# Designing a minibinder for a Lactobacillaceae restriction endonuclease

The target is a restriction endonuclease from Lactobacillaceae, or possibly one domain of it.

Target sequence: MDRFEKMMINLLSKMGYKGPDGDAWVTQKTNDGGIDGILNQDPLGLRKVLIQVKRYEEGNNVGRQTISQFHGDLDLQGADRGVFITTSSFTKGAEMAAKTFNIKLIDGDTLTKLMIDYKVGVQVQKTYELFEIDNDFFDLIRKIIKHLI

Starting binder sequence: SPRRRRYRGTLTLAVAPAAAASADDDPFPLVRAEPADRPLPDELEIYDEDDRLAFRLRRDPATGRHILRDPDDVTVAAFSSRGGTAVRRAPR

Backbone model:
Amino acid sequence: MDRFEKMMINLLSKMGYKGPDGDAWVTQKTNDGGIDGILNQDPLGLRKVLIQVKRYEEGNNVGRQTISQFHGDLDLQGADRGVFITTSSFTKGAEMAAKTFNIKLIDGDTLTKLMIDYKVGVQVQKTYELFEIDNDFFDLIRKIIKHLI
Amino acid sequence: SPRRRRYRGTLTLAVAPAAAASADDDPFPLVRAEPADRPLPDELEIYDEDDRLAFRLRRDPATGRHILRDPDDVTVAAFSSRGGTAVRRAPR
């Protein structure tokens, strides 16, 4: 049971992808064809969201073949929807495949935004509002004032 | 204020604790920049309320990512300019 996969399930649950009476769990790695988690949107599990997660270093991007494999796994499970999460990025081929298969992709930049927005797996230190001041003539660099919230 | 202010978005500093990933992962800083209506400029300086320089921001043309530096030019973070998505960067 990997803590990162559990965190992703918590994130999606807070975003509303687990119904109030539904279940969510981390799956066994060897027996579920690469599926890392399941969220039921209803108590009977009639509507399922399947999750696959890849923790990759920057530059190690998720390609078309990986998304196509995940699609096959979704079909075998009879799932309605799939979400593929990576800490890195997706190739253009992966993005095209995901659009074709109706698979939601979450790359590292989007994941960081979601974790901060939903306060899952991060501690927010400071948030600033940024305000641009009207420039005087001949200013070459824009001046912005941060304002602590 | 006699000068007009225009909201440009938010900048959020966060930390991802090591326990959030695995025992082998170190804590690392995360920065989220969420521009308002326009993308952030390629170069800008961010000041605090006391008119002290807080950050310099510059878009790296080689990678296309924005680099956030403190006043001593130490890199704090790097992020993609796509829609204000936050991006982590390891400290030097």

None of these binders has been made or tested, so every structure and every effect on binding is a computed prediction.

## The first and third strands

What does Arg5Asp do to the starting binder?

Arg5, in the binder's first strand, rests against the target's Phe131. With the mutation, computed binding goes down, and the starting design stays. Asp5 still touches Phe131, but the binder's Ala20 and Leu44 lose contact with target Met7 and Ile144, respectively. A short, negative side chain probably covers an aromatic ring less well than arginine's long one.

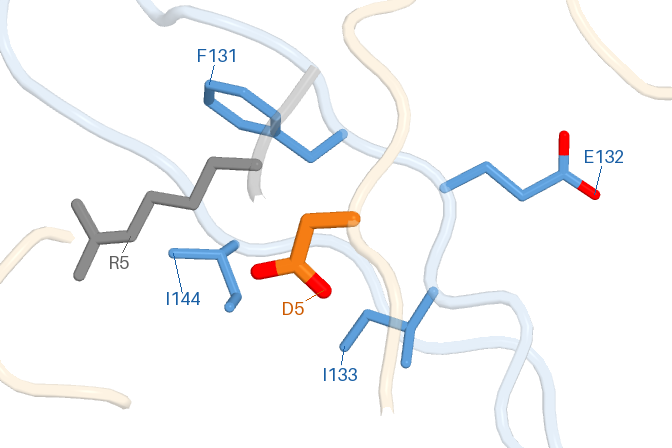
Arg5Asp near target Phe131, Glu132, Ile133 and Ile144, with the old side chain in gray, the new one in orange and target residues in blue. Each close-up shows one of several predicted models, with close polar atoms joined by dashes; only those that persist from model to model count as bonds in the text.

How does the binder respond to Leu44Ala?

Leu44, in the third strand, lies against target Arg142 and Ile144. The variant ranks higher and becomes the best design so far. Ala44 keeps both contacts, while the binder's Arg3 gains a salt bridge to target Asp139 and its Arg5 a hydrogen bond to target His147. The smaller side chain may let the binder settle more comfortably.

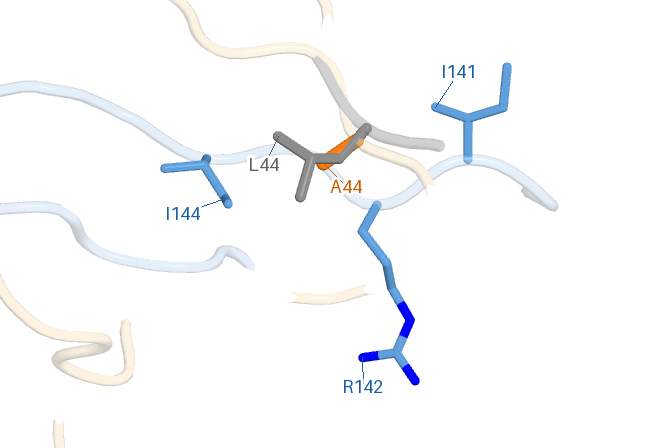
Leu44Ala beside target Ile141, Arg142 and Ile144.

## The loops and adjoining strands

What happens when Leu40Asn and Glu43Arg are made together?

The binder's Leu40, in a loop, grazes target Leu130, and its Glu43, in the third strand, only brushes target Ile141 and Arg142. The pair ranks far lower and is dropped. No reliable pose emerges. Losing a hydrophobic side chain could disturb the fold, or the new arginine could repel Arg142, but the trial cannot separate these possibilities.

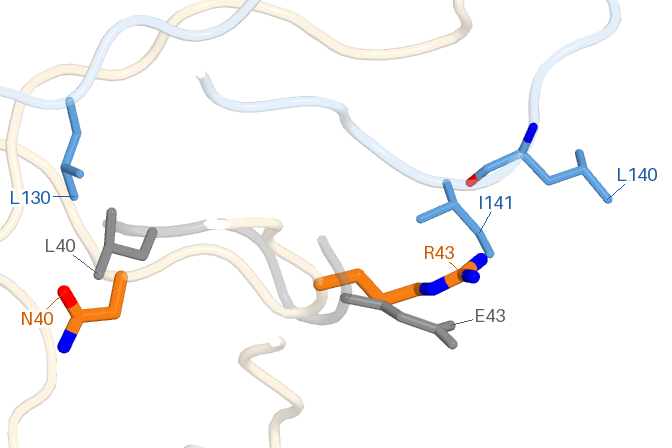
Leu40Asn and Glu43Arg laid onto the earlier design's pose, with target Leu130, Leu140 and Ile141.

And the pairing of Leu13Tyr with Asp25Glu?

The binder's Leu13 makes backbone hydrogen bonds to target Gln125 and Lys126 and leans on target Tyr128. Its Asp25, in a loop, has no consistent partner on the target. Computed binding falls sharply, and neither mutation is kept. The complex cannot be modelled with confidence. Crowding against Tyr128 is a plausible cause, though a contribution from Glu25 cannot be excluded.

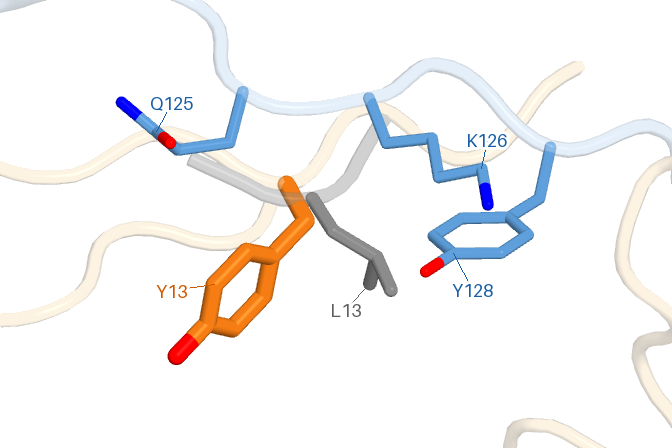
Leu13Tyr beside target Gln125, Lys126 and Tyr128.

Does Ala20Asn make a difference?

Ala20 sits in the loop after the binder's first strand, just within reach of target Phe4. The ranking is essentially unchanged, so alanine stays. Asn20 makes an equally faint contact with target Arg55, which suggests that neither side chain contributes much.

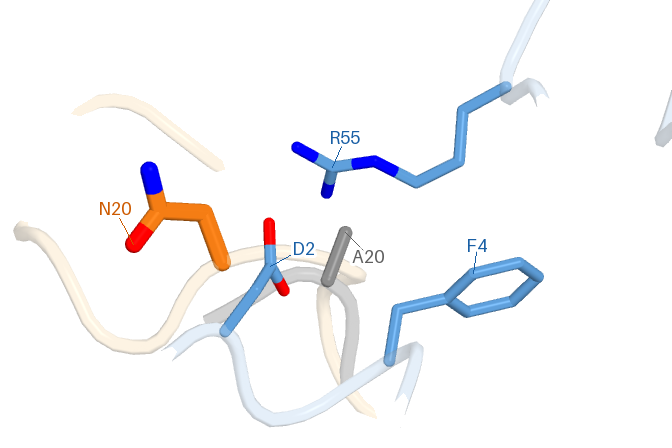
Ala20Asn near target Asp2, Phe4 and Arg55.

## The first strand and the C-terminus

What comes of Ala14Tyr?

The binder's Ala14, late in the first strand, touches target Ile116 and Val124. The modelled interaction gets stronger, and this variant takes over as the best design so far. Tyr14 keeps those neighbours and also reaches target Val122 and Gln123, while the binder's Leu30 now meets target Met115. The ring probably covers a largely hydrophobic patch that alanine leaves partly bare.

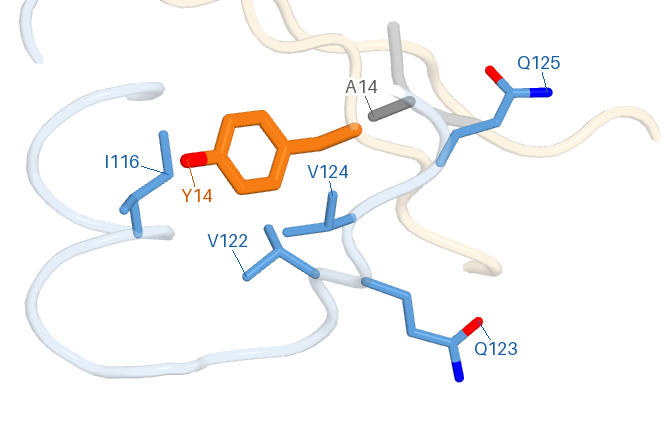
Ala14Tyr among target Ile116, Val122, Gln123, Val124 and Gln125.

What about Arg92Ile, at the tip of the chain?

The binder's last residue has only a glancing contact with target Lys126. The mutation ranks lower and is set aside. Ile92 finds no lasting partner, and the binder's Phe28 and Leu30 lose touch with target Thr87 and Met115, respectively. The contacts do not explain why so peripheral a change has this effect.

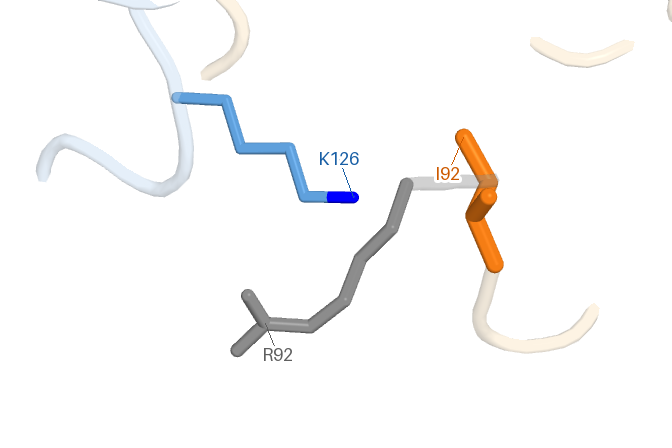
Arg92Ile near target Lys126, with the old binder laid onto the new pose.

How do Thr12Glu and Phe55Asp fare together?

The binder's Thr12 touches target Val124 and hydrogen-bonds to target Thr127. Its Phe55, in the fourth strand, lies against target Lys146. Computed binding goes down steeply, and the pair is discarded. Glu12 still touches Thr127 but loses the hydrogen bond and the Val124 contact. Asp55 forms a salt bridge with Lys146, while the binder's Ala54 loses its contact there. The new charge pair apparently cannot make up for the lost packing, although either mutation could be responsible.

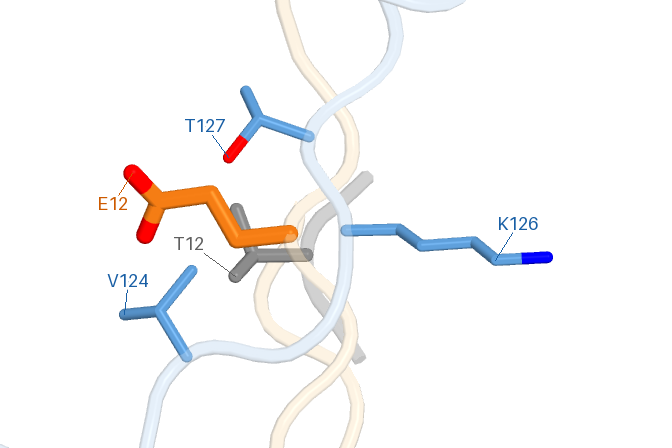
Thr12Glu beside target Val124, Lys126 and Thr127.

## The third strand

What follows from Tyr47Ile?

The binder's Tyr47 rests on target Lys143 and makes backbone hydrogen bonds to target Ile144 and Lys146. With isoleucine the modelled interaction gets weaker, so tyrosine is retained. Ile47 loses those bonds and merely skims target Glu129 and Phe131, and the binder's Ala44 leaves target Arg142 and Ile144. The tyrosine ring may help hold the two strands in register, which would explain how a side-chain change undoes backbone bonds.

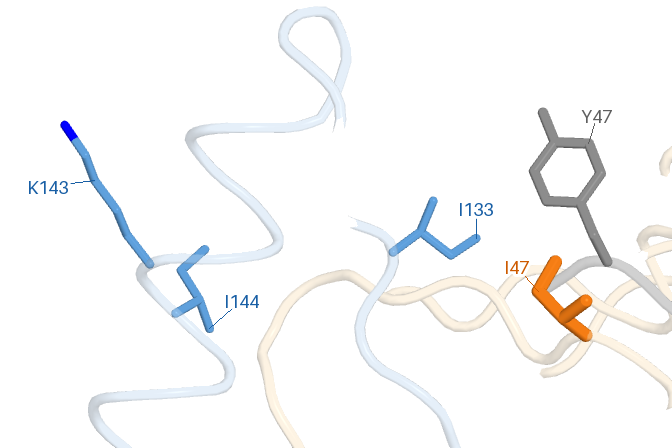
Tyr47Ile with target Ile133, Lys143 and Ile144.

And next door, what does Ile46Lys do?

The binder's Ile46 nestles against target Ile144 and Lys146. This variant ranks much lower and goes no further. The binder shifts, Lys46 ends up against target Tyr128, and the binder's Pro41 comes away from target Arg142 and Ile144. A positive charge is probably unwelcome between a hydrophobic residue and another lysine, whereas isoleucine suits both the packing and the strand shape.

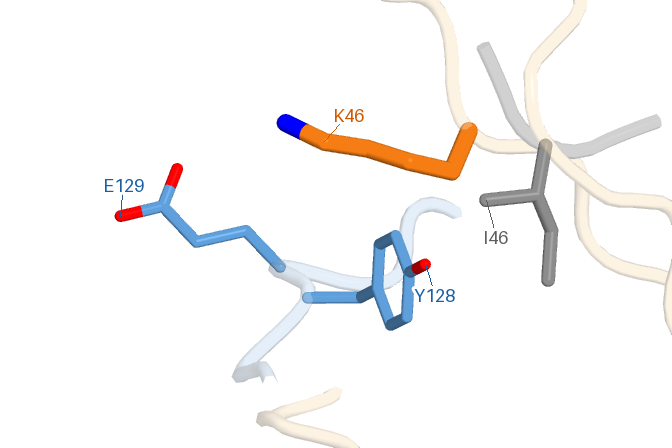
Ile46Lys near target Tyr128 and Glu129, with the old binder laid onto the new pose.

## The two ends of the chain

How does Arg92Tyr compare with the best design so far?

The binder's Arg92 again starts in faint contact with target Lys126. Computed binding stays about level, and the mutation is not adopted. Tyr92 has no steady target contact, though the pose shifts and the binder's Glu45 pairs its backbone with target Phe131. Since tyrosine is tolerated, simply losing arginine seems an unlikely explanation for the isoleucine result.

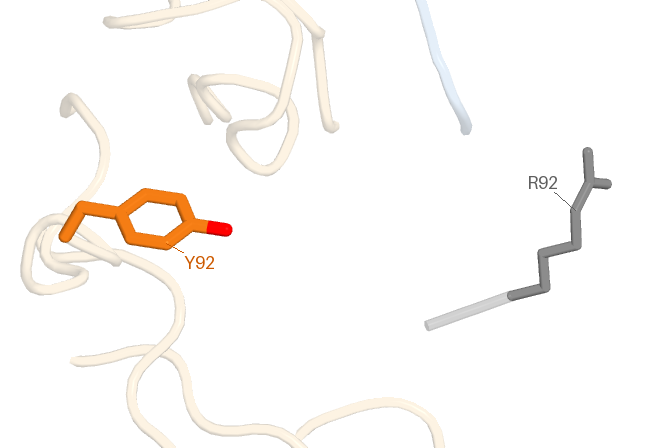
Arg92Tyr, with the old binder laid onto the new pose and no target residue close enough to draw.

What is the effect of Arg6Ala?

In this design, the binder's Arg6 meets target Glu132 through a backbone hydrogen bond. The variant ranks about the same, and arginine remains. Ala6 makes the same bond, so the backbone appears to matter more than the side chain here.

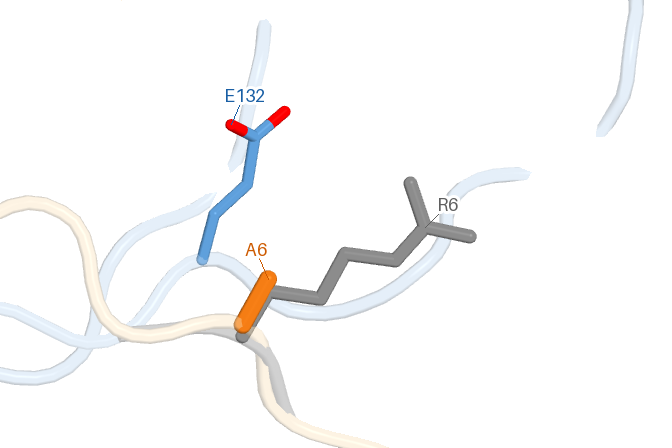
Arg6Ala opposite target Glu132.

## The middle of the first strand

What happens with Leu13Glu?

The binder's Leu13 lies against target Tyr128, with its backbone bonded to target Gln125 and Lys126. Computed binding goes down, and leucine is kept. Glu13 preserves these contacts and even adds a hydrogen bond to Tyr128, but the pose moves and the binder's Leu11 loses target Leu130. The site seems to prefer a nonpolar side chain of moderate size, even to one offering an extra hydrogen bond.

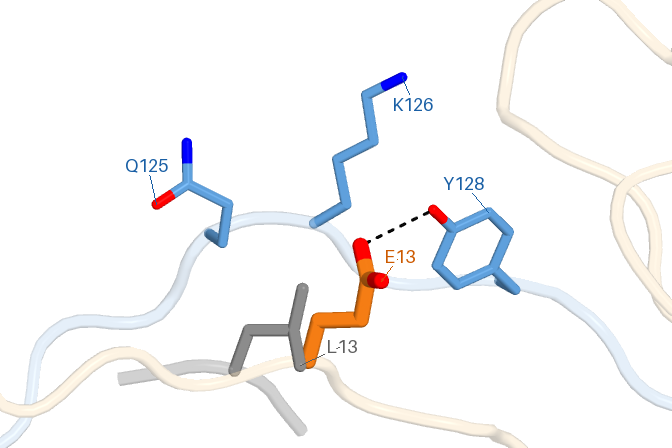
Leu13Glu beside target Gln125, Lys126 and Tyr128.

Where does Arg8His lead?

The binder's Arg8 is backbone-bonded to target Leu130, lies along both that residue and target Glu132, and forms a salt bridge with the latter. Histidine ranks lower and is not carried forward. His8 keeps the backbone bond and still touches Glu132, but trades the salt bridge for a hydrogen bond and no longer packs against Leu130. The pose shifts, and the binder's Arg4 loses its backbone bond to target Asp134. Arginine's reach and charge probably both help here.

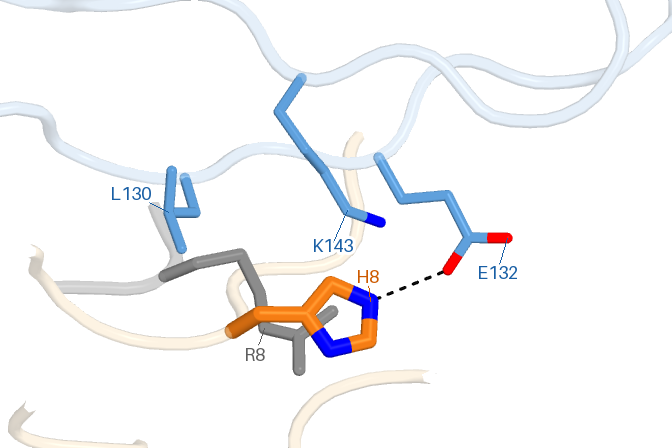
Arg8His with target Leu130, Glu132 and Lys143.

## The first strand and its neighbours

What do Val15Arg and Ala19Leu do in combination?

The binder's Val15 makes a backbone hydrogen bond to target Gln123 and touches target Gln125. Its Ala19, in the following loop, hardly reaches the target's Arg3. Computed binding goes up, making this the best design so far. Arg15 repeats valine's contacts, while Leu19 settles against target Phe4 and Met115. The binder's Ala18 also meets target Met7, and the backbone of its Ala20 bonds to target Arg55. New hydrophobic packing around the loop is a plausible reason, but neither mutation is tested alone.

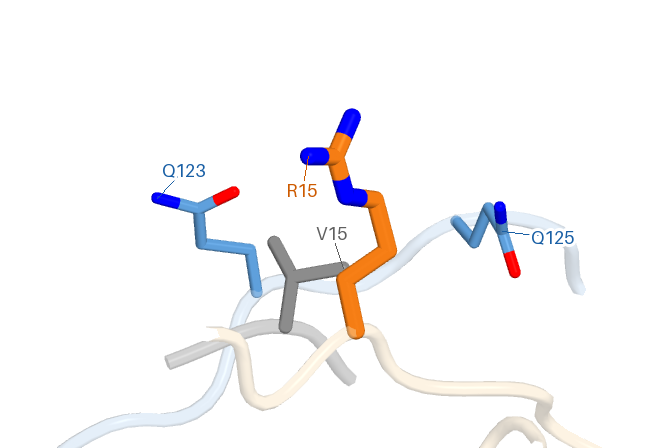
Val15Arg beside target Gln123 and Gln125.

What if Arg6Leu is combined with Arg32Pro?

The binder's Arg6 now has a salt bridge to target Glu132 as well as its backbone bond. Its Arg32, in the second strand, lies on target Ile116, forms a salt bridge with target Asp117 and hydrogen-bonds to the backbone of target Lys113. The modelled interaction gets much weaker, and both arginines stay. In a shifted pose, Leu6 keeps only the backbone bond, and Pro32 scarcely touches Ile116. Proline is the likelier cause, since it fits strands poorly and position 6 accepted alanine earlier, but this trial does not isolate it.

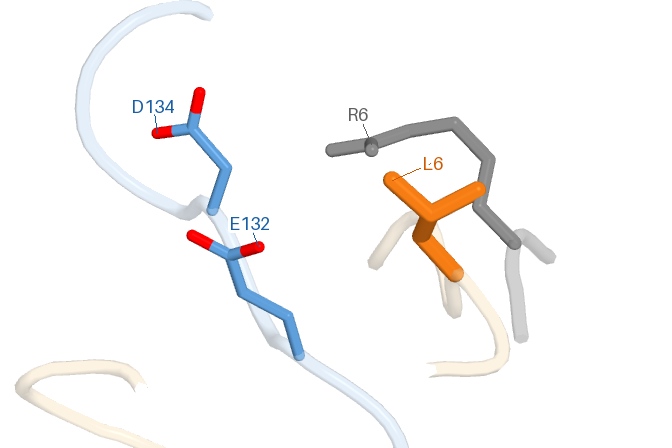
Arg6Leu near target Glu132 and Asp134.

How does Arg15Pro play out?

The binder's Arg15 is backbone-bonded to target Gln123 and rests against target Gln125. The ranking drops a long way, so proline is rejected. Pro15 retains a backbone bond to Gln123 and packs against it instead of Gln125. Nearby, the binder's Leu13 loses its backbone bond to Gln125 and its Thr12 leaves target Val124. Proline's rigid ring probably distorts a strand pairing that accommodates both valine and arginine.

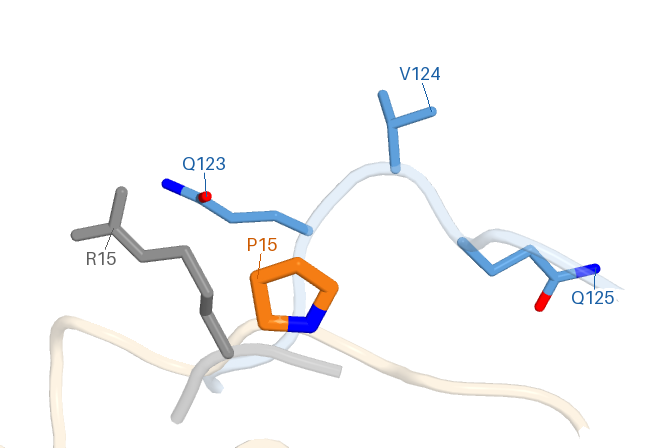
Arg15Pro with target Gln123, Val124 and Gln125.

Does Leu13Ile change anything?

The binder's Leu13 still pairs with the backbone of target Gln125 and Lys126 and packs against target Tyr128. Computed binding holds roughly steady, and leucine stays in place. Ile13 reproduces all these contacts, consistent with a site that suits a medium-sized aliphatic side chain.

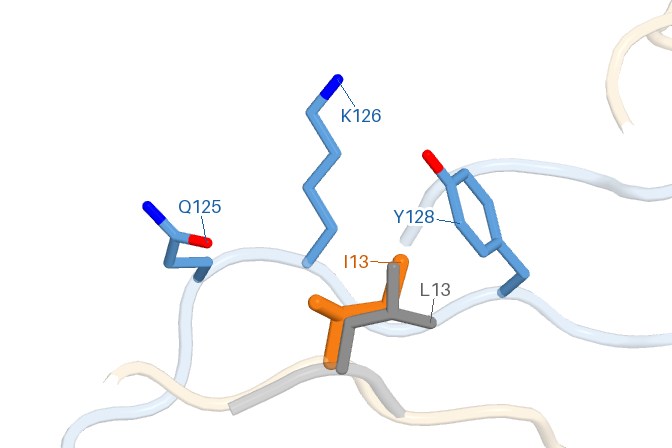
Leu13Ile beside target Gln125, Lys126 and Tyr128.

## What the target wants from a binder

The best design overall carries Ala14Tyr, Val15Arg, Ala19Leu and Leu44Ala. It ranks far higher than the start, and its interface is predicted with confidence.

Final binder sequence: SPRRRRYRGTLTLYRAPALAASADDDPFPLVRAEPADRPLPDEAEIYDEDDRLAFRLRRDPATGRHILRDPDDVTVAAFSSRGGTAVRRAPR

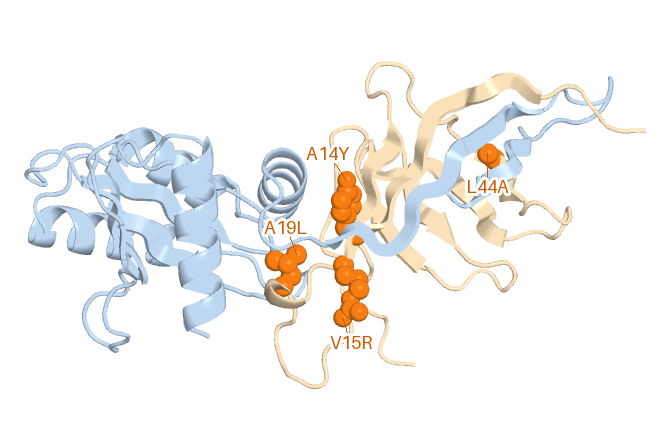
The whole final complex, with the target in pale blue, the binder in pale orange and side chains that differ from the start as orange spheres.

The predictions favor a binder built on backbone pairing. Binder residues 4 to 15 run along the target from Asp134 to Gln123, and binder residues 45 to 47 pair with the target between Arg142 and Lys146.

Along the binder's first strand, they favor arginine over aspartate at position 5, against target Phe131, and over histidine at position 8, beside target Glu132. Position 13 suits leucine or isoleucine against target Tyr128, and position 14 suits tyrosine over target Ile116, Val122 and Val124. In the third strand, they favor a small residue at 44, a hydrophobic one at 46 and tyrosine at 47.

Trials with paired mutations give less certain support to the binder's Leu19 against target Phe4 and Met115, its Arg32 beside target Asp117, and its Thr12 and Phe55. Binder positions 6 and 20 tolerate alanine and asparagine, respectively.

The predictions argue against proline in the contacting strands and against charges at packed hydrophobic positions such as 13 and 46. A new hydrogen bond or salt bridge is not enough to raise computed binding when the surrounding packing or strand pairing gives way.